# Designing a nanobody against a reactive intermediate/imine deaminase

How does a binder grip a surface that is partly greasy and partly polar? It must cover the hydrophobic side chains while offering partners to the polar groups it cuts off from water. Our target, a reactive intermediate/imine deaminase from unclassified Betaproteobacteria, poses this problem across a helix and an adjoining loop. Every structure and outcome here comes from computation, not experiment.

Target sequence: MIPVDPHTGERLHGTLTSEAHVIFGNLKLLLEAAGSSLDRLVQVHALIYDSIEYDVLNRVYRQYVANGPPARTVWSAQIEAGFKVQLDVIAAA

Starting nanobody: QVQLVESGGGLVQAGGSLRLSCAASGFTLSDDYVYWYRQAPGKEREWVAAIDGGGDFIEYADSVKGRFTISRDNAKNTVYLQMNSLKPEDTAVYYCYVNSRGSYWGQGTQVTVSA

Numbering runs sequentially along each chain, not by an antibody scheme. At the start, the binder's Y33, Y35 and N99 face the target helix around H21 to N26, while framework residues Y37, R45, W47 and W105 lie mainly along the preceding loop. Each mutant is made from, and compared with, the best design so far, called the incumbent.

Mutant 1. If the binder takes on S103W, its engagement with the target will likely be enhanced. This CDR3 serine touches only target P6. Tryptophan keeps that contact, reaches target H7, N26, L29 and L30, and hydrogen-bonds to N26. The indole plausibly suits a mixed patch, offering a broad face to proline and leucine and an NH to a polar neighbour. Elsewhere, binder Y97 gains a hydrogen bond to target D5, while binder R45 loses its salt bridge to target E10. S103W is carried forward.

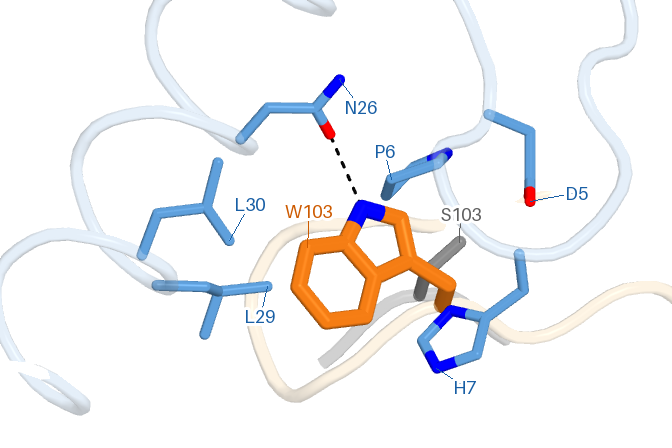
S103W beside target D5, P6, H7, N26, L29 and L30, with the old side chain gray, the new one orange and target residues blue. Only one of the repeated predictions is pictured each time, with dashes for its possible hydrogen bonds; the text follows the consensus of the predictions, so the two can differ.

Mutant 2. With Y33L and G102A, the modelled complex seems more loosely bound. In CDR1, leucine rests on target H21 as tyrosine does; in CDR3, position 102 only grazes target L29 either way. Binder F57 loses target R59, but the R45 salt bridge returns and binder E44 hydrogen-bonds to target H13. These contacts do not clearly explain the decline, and the incumbent stays.

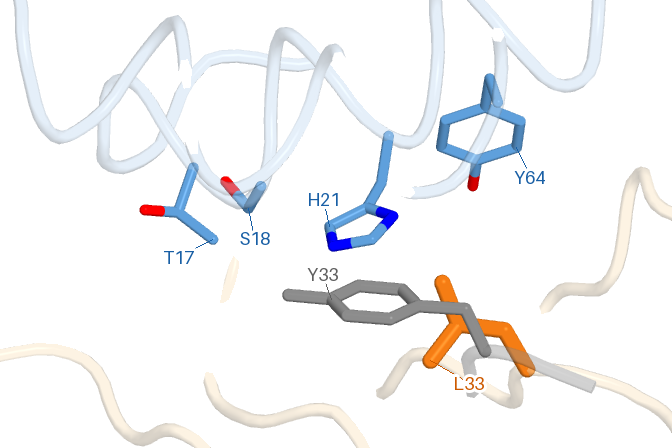
Y33L with target T17, S18, H21 and Y64.

Mutant 3. In terms of predicted binding, Y33E with Y97W makes the binder far inferior to the incumbent. No reliable pose emerges, so we can only consider what is given up: one tyrosine on target H21, and another, in CDR3, on target D5 and L12. Burying a carboxylate could be costly, and tryptophan could be too bulky, but the pair cannot be separated.

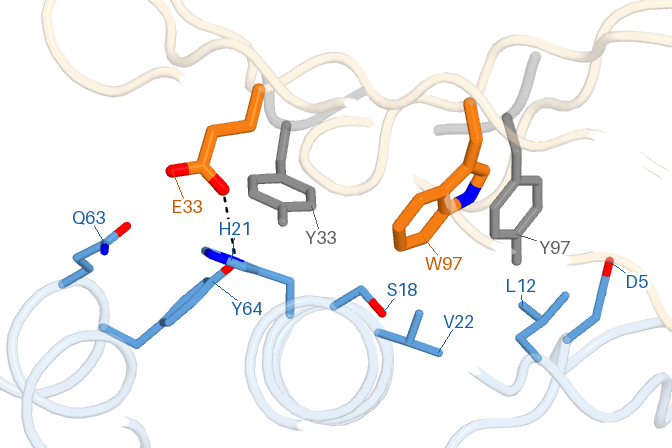
Y33E and Y97W with target D5, L12, S18, H21, V22, Q63 and Y64.

Mutant 4. If the binder takes on N99Q and W103A, its engagement will likely be severely impaired. The model cannot place it with confidence. In the incumbent, N99 of CDR3 lies against target G25 and hydrogen-bonds to N26 and the V22 backbone. Glutamine may carry the amide too far for those bonds, while alanine removes the neighbouring indole. Either could be responsible.

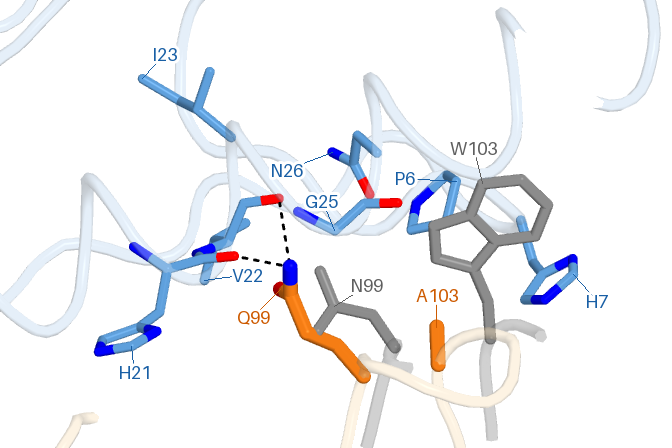
N99Q and W103A with target P6, H7, H21, V22, I23, G25 and N26.

Mutant 5. With F57H and Y97F, the modelled complex seems more tightly bound. In CDR2, phenylalanine leans on target T17 and R59; histidine gives up T17 but adds a hydrogen bond to R59, which a phenyl ring cannot make. F97 keeps target L12 while losing D5, and the binder's R45 salt bridge to target E10 returns. The tyrosine hydroxyl thus looks dispensable, although neither mutation can claim the gain alone. Both are carried forward.

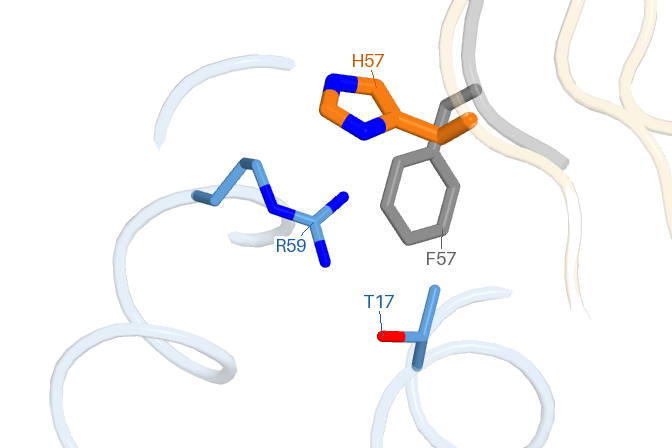
F57H with target T17 and R59.

Mutant 6. For binding the target, Y35V with N99D presumably leaves the binder well below the incumbent. Y35 of CDR1 lies against target H21 and V22 and hydrogen-bonds to their backbone, whereas valine makes no lasting contact. D99 abandons the asparagine's partners and bonds to target Y64 instead. Binder F97 also moves from target L12 to V22, suggesting that the binder shifts once both anchors on the helix are changed.

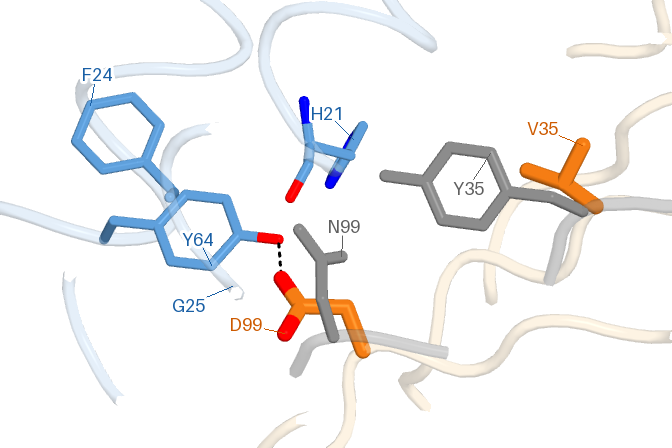
N99D and Y35V with target H21, F24, G25 and Y64, the old binder laid onto the new pose.

Mutant 7. If the binder takes on Y33S, its engagement will likely be greatly weakened. In the current incumbent, Y33 covers target T17, S18 and H21; serine holds none of them consistently. Binder Y35 also loses its hydrogen bonds to the target backbone, and binder E59 its bond to target T15. This single mutation suggests that the large ring helps seat its neighbours, and that a hydroxyl alone is no substitute.

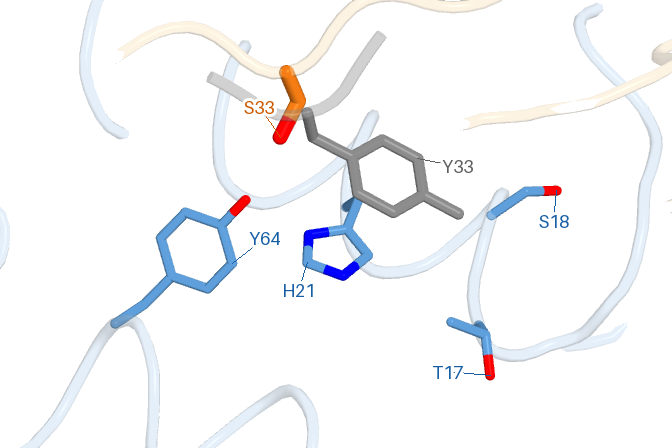
Y33S with target T17, S18, H21 and Y64.

Mutant 8. With H57Y and W103A, the modelled complex seems much more loosely bound. Y57 trades a hydrogen bond to target R59 for one to T17. A103 keeps only target P6, much like the original serine. Given mutant 1, the missing indole is the likelier cause, though tyrosine may contribute.

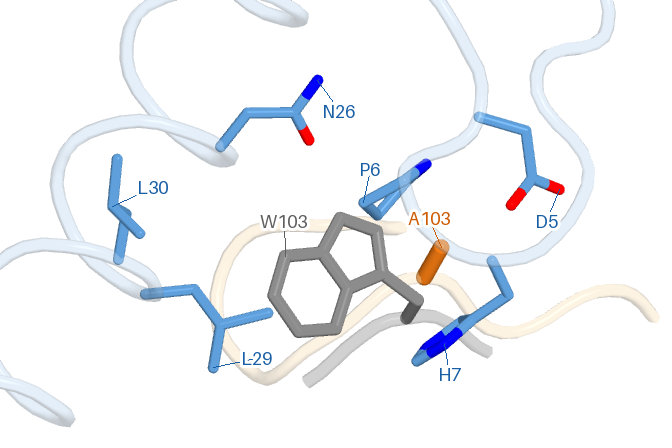
W103A with target D5, P6, H7, N26, L29 and L30.

Mutant 9. In predicted binding, E59L with S100F puts the binder far behind the incumbent. No dependable pose is found. Binder E59, in CDR2, lies against target T15 and T17 and hydrogen-bonds to T15, a bond that leucine's side chain cannot make. S100, in CDR3, only brushes target K28 and L29. Losing the polar contact is a plausible cause, but this mutant cannot exclude the added ring.

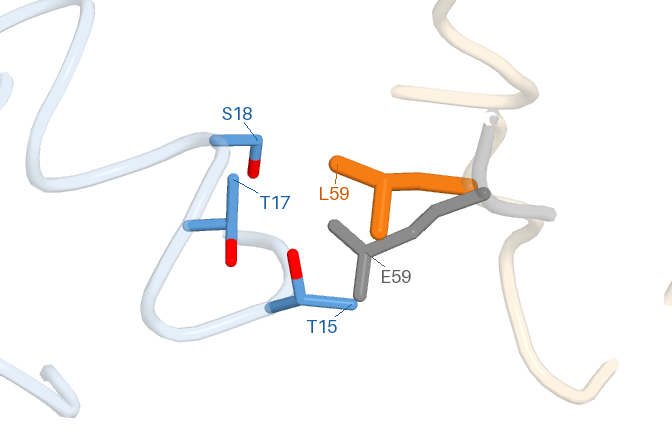
E59L with target T15, T17 and S18.

Mutant 10. If the binder takes on S100F and R101T, its engagement will likely be strengthened. Unlike the serine, F100 packs against target K28 and Y64, and its backbone hydrogen-bonds to K28. A phenyl ring suits both a tyrosine and the hydrocarbon stem of a lysine. Position 101 only skims target L29 before and after, so the visible gain is at 100, though removing the arginine may also matter. Both are carried forward, and E59L now looks the likelier problem in mutant 9.

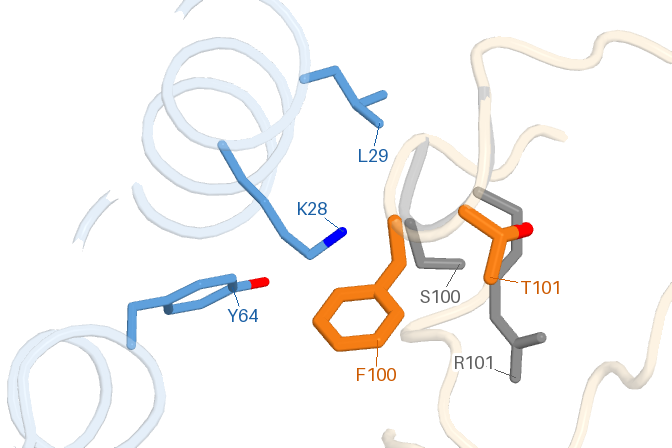
S100F and R101T with target K28, L29 and Y64.

Mutant 11. With E59Q and W103E, the complex seems far more loosely bound, and the model settles on no trustworthy pose. Glutamine could still hydrogen-bond to target T15, but lacks the charge. Glutamate at 103 would replace the indole with an acid near target leucines and D5, which looks unfavorable. The two effects remain entangled.

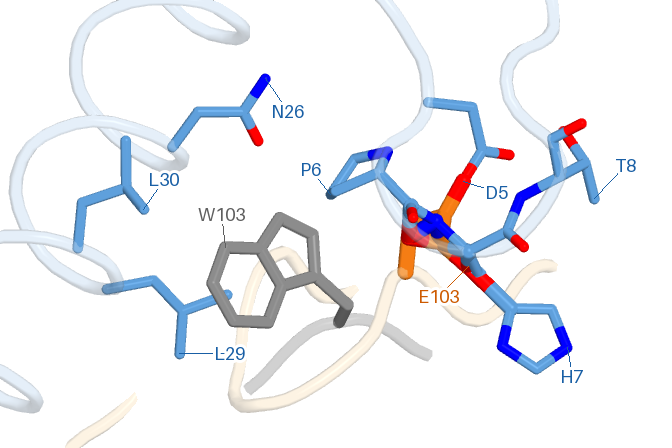
W103E with target D5, P6, H7, T8, N26, L29 and L30.

Mutant 12. As a partner for the target, the F97L binder is presumably far inferior to the incumbent. F97 rests on target L12, and with leucine no convincing pose is found. Hydrophobicity alone appears insufficient. Tyrosine and phenylalanine are both accommodated, whereas the one tryptophan mutant fares badly, so a flat six-membered ring may be the best fit.

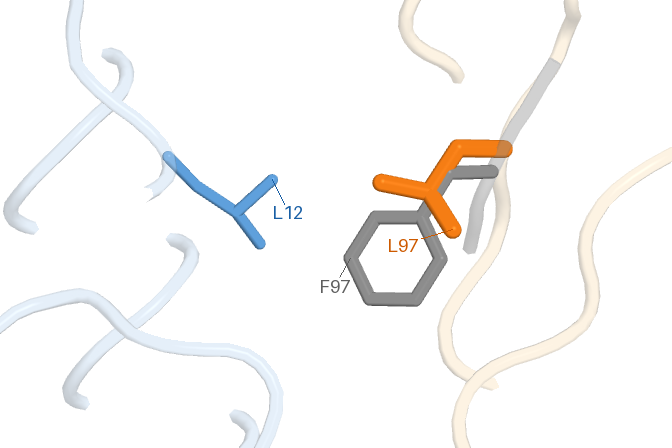
F97L with target L12.

Mutant 13. If the binder takes on Y33L and G102R, its engagement will likely be sharply reduced. L33 keeps target H21 but loses T17 and S18, and R102 scarcely meets target L29, just like glycine. Binder E59 lets go of target T15, and binder F97 of target L12. The reduced coverage at 33 echoes mutant 7, though arginine may add its own cost.

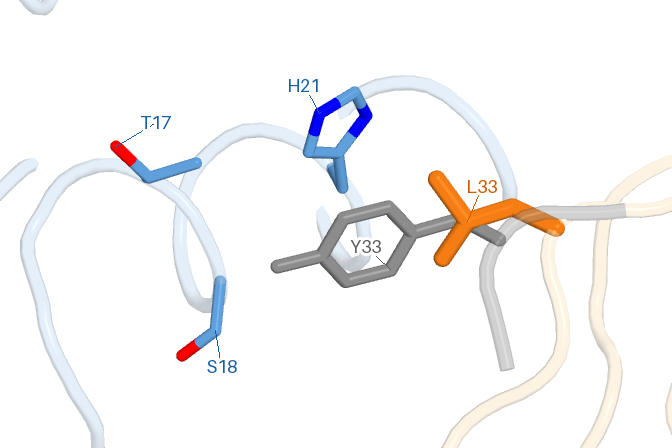
Y33L with target T17, S18 and H21.

Mutant 14. With E59Y, the modelled complex seems much less tightly bound. No credible pose remains. Tyrosine can hydrogen-bond, but its rigid ring probably cannot take the glutamate's place against target T15 and T17. This mutation isolates the position, and agrees with the leucine and glutamine mutants in suggesting that both shape and charge may matter.

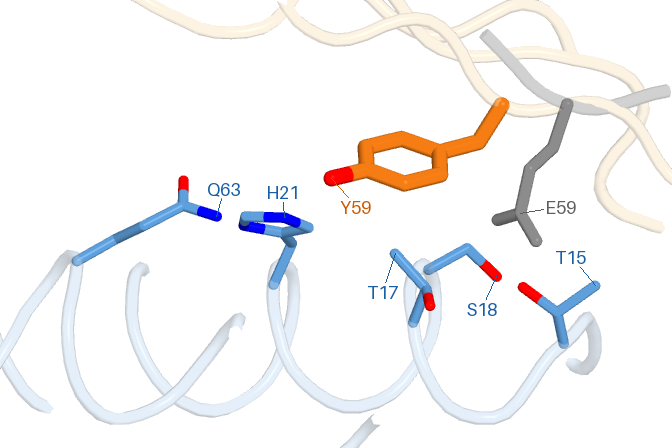
E59Y with target T15, T17, S18, H21 and Q63.

Mutant 15. In predicted binding, N99L makes the binder far inferior to the incumbent. The model yields no secure pose. Leucine is roughly asparagine's shape, but its side chain cannot hydrogen-bond to target N26 or the V22 backbone. We infer that filling this space is not enough.

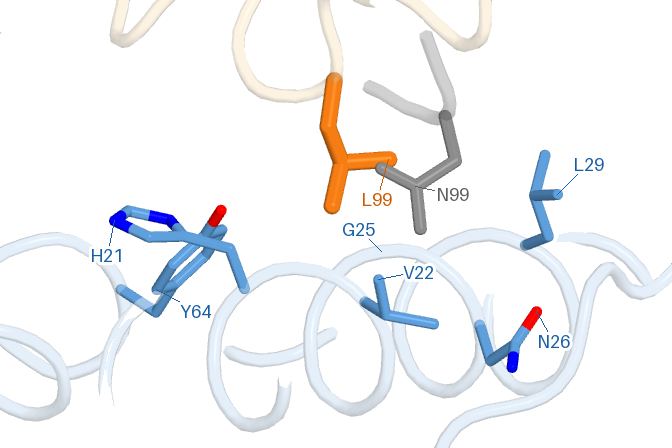
N99L with target H21, V22, G25, N26, L29 and Y64.

Mutant 16. If the binder takes on N99F, its engagement will likely be badly impaired. Again the pose is unresolved. Phenylalanine removes the same polar groups and adds bulk against target G25, where the helix backbone lies close. Together with the glutamine, aspartate and leucine mutants, this points to a need for a short, neutral amide.

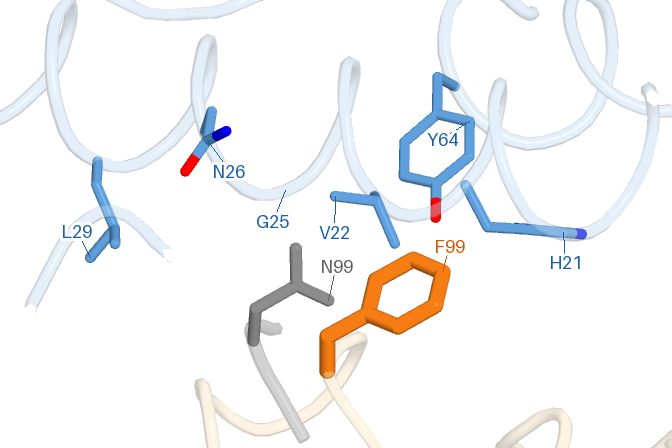
N99F with target H21, V22, G25, N26, L29 and Y64.

Mutant 17. With Y33L and W103H, the modelled complex seems considerably looser. L33 again retains only target H21. H103 keeps target P6 and H7 and hydrogen-bonds to D5, but loses N26, L29 and L30: the smaller ring apparently cannot span loop and helix. New hydrogen bonds from binder E44 and the W47 backbone to target H13 do not make up for the combined losses.

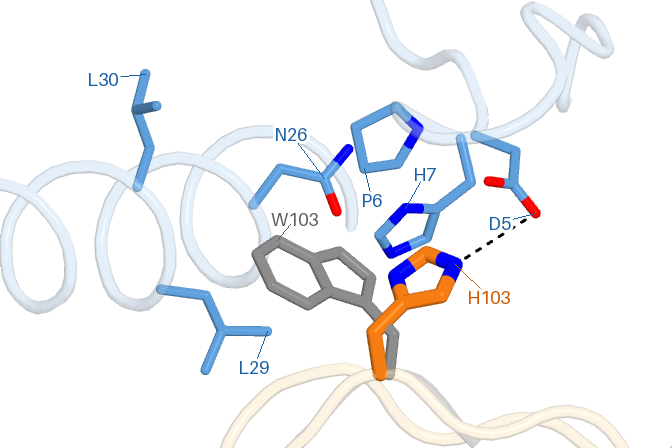
W103H with target D5, P6, H7, N26, L29 and L30.

Mutant 18. For binding the target, Y35I with W103G presumably leaves the binder far behind the incumbent. Isoleucine only brushes target S18 and V22, without the tyrosine's hydrogen bonds, and glycine just grazes target H7. Binder N99 also loses target V22 and G25, and binder F97 loses target L12. Removing both large rings seems to unseat the residues between them.

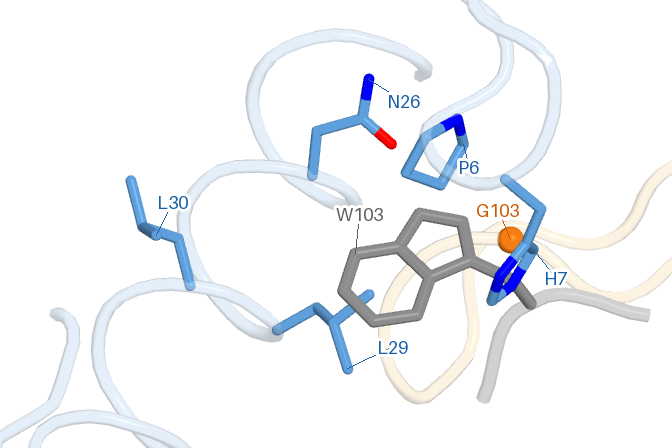
W103G with target P6, H7, N26, L29 and L30.

The best design overall is mutant 10, which carries F57H, Y97F, S100F, R101T and S103W. It is predicted to bind far better than the starting nanobody, with a confidently modelled interface.

Final nanobody: QVQLVESGGGLVQAGGSLRLSCAASGFTLSDDYVYWYRQAPGKEREWVAAIDGGGDHIEYADSVKGRFTISRDNAKNTVYLQMNSLKPEDTAVYYCFVNFTGWYWGQGTQVTVSA

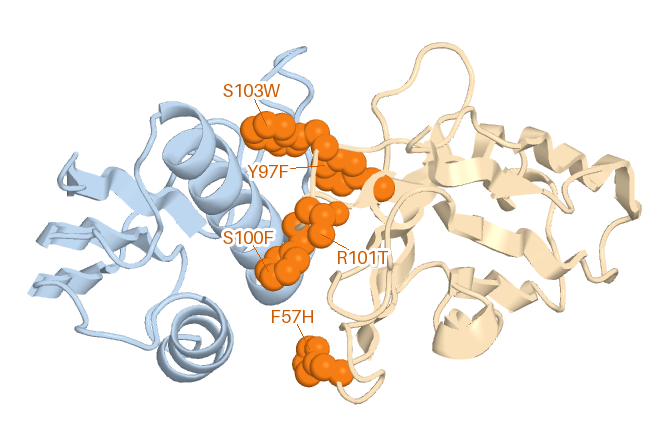
The final complex, with the target pale blue, the binder pale orange and side chains that differ from the start as orange spheres.

What does this target want? The predictions favor aromatic rings on the binder, each matched to its patch: tryptophan at 103 spanning target P6 and H7 to N26, L29 and L30; tyrosine at 33 over target T17, S18 and H21; and phenylalanine at 97 on target L12. They also favor asparagine at 99, bonded to target N26 and the V22 backbone, and glutamate at 59, bonded to target T15.

Tyrosine at 35, phenylalanine at 100 and histidine at 57 are supported only by paired mutations, and in the final model H57 rests on target T17 rather than R59. Framework residues Y37, R45, W47 and W105 line the target loop but are untested. The predictions argue against shrinking the rings, swapping them for aliphatic side chains, or replacing the polar residues at binder positions 59 and 99 with greasier or bulkier ones.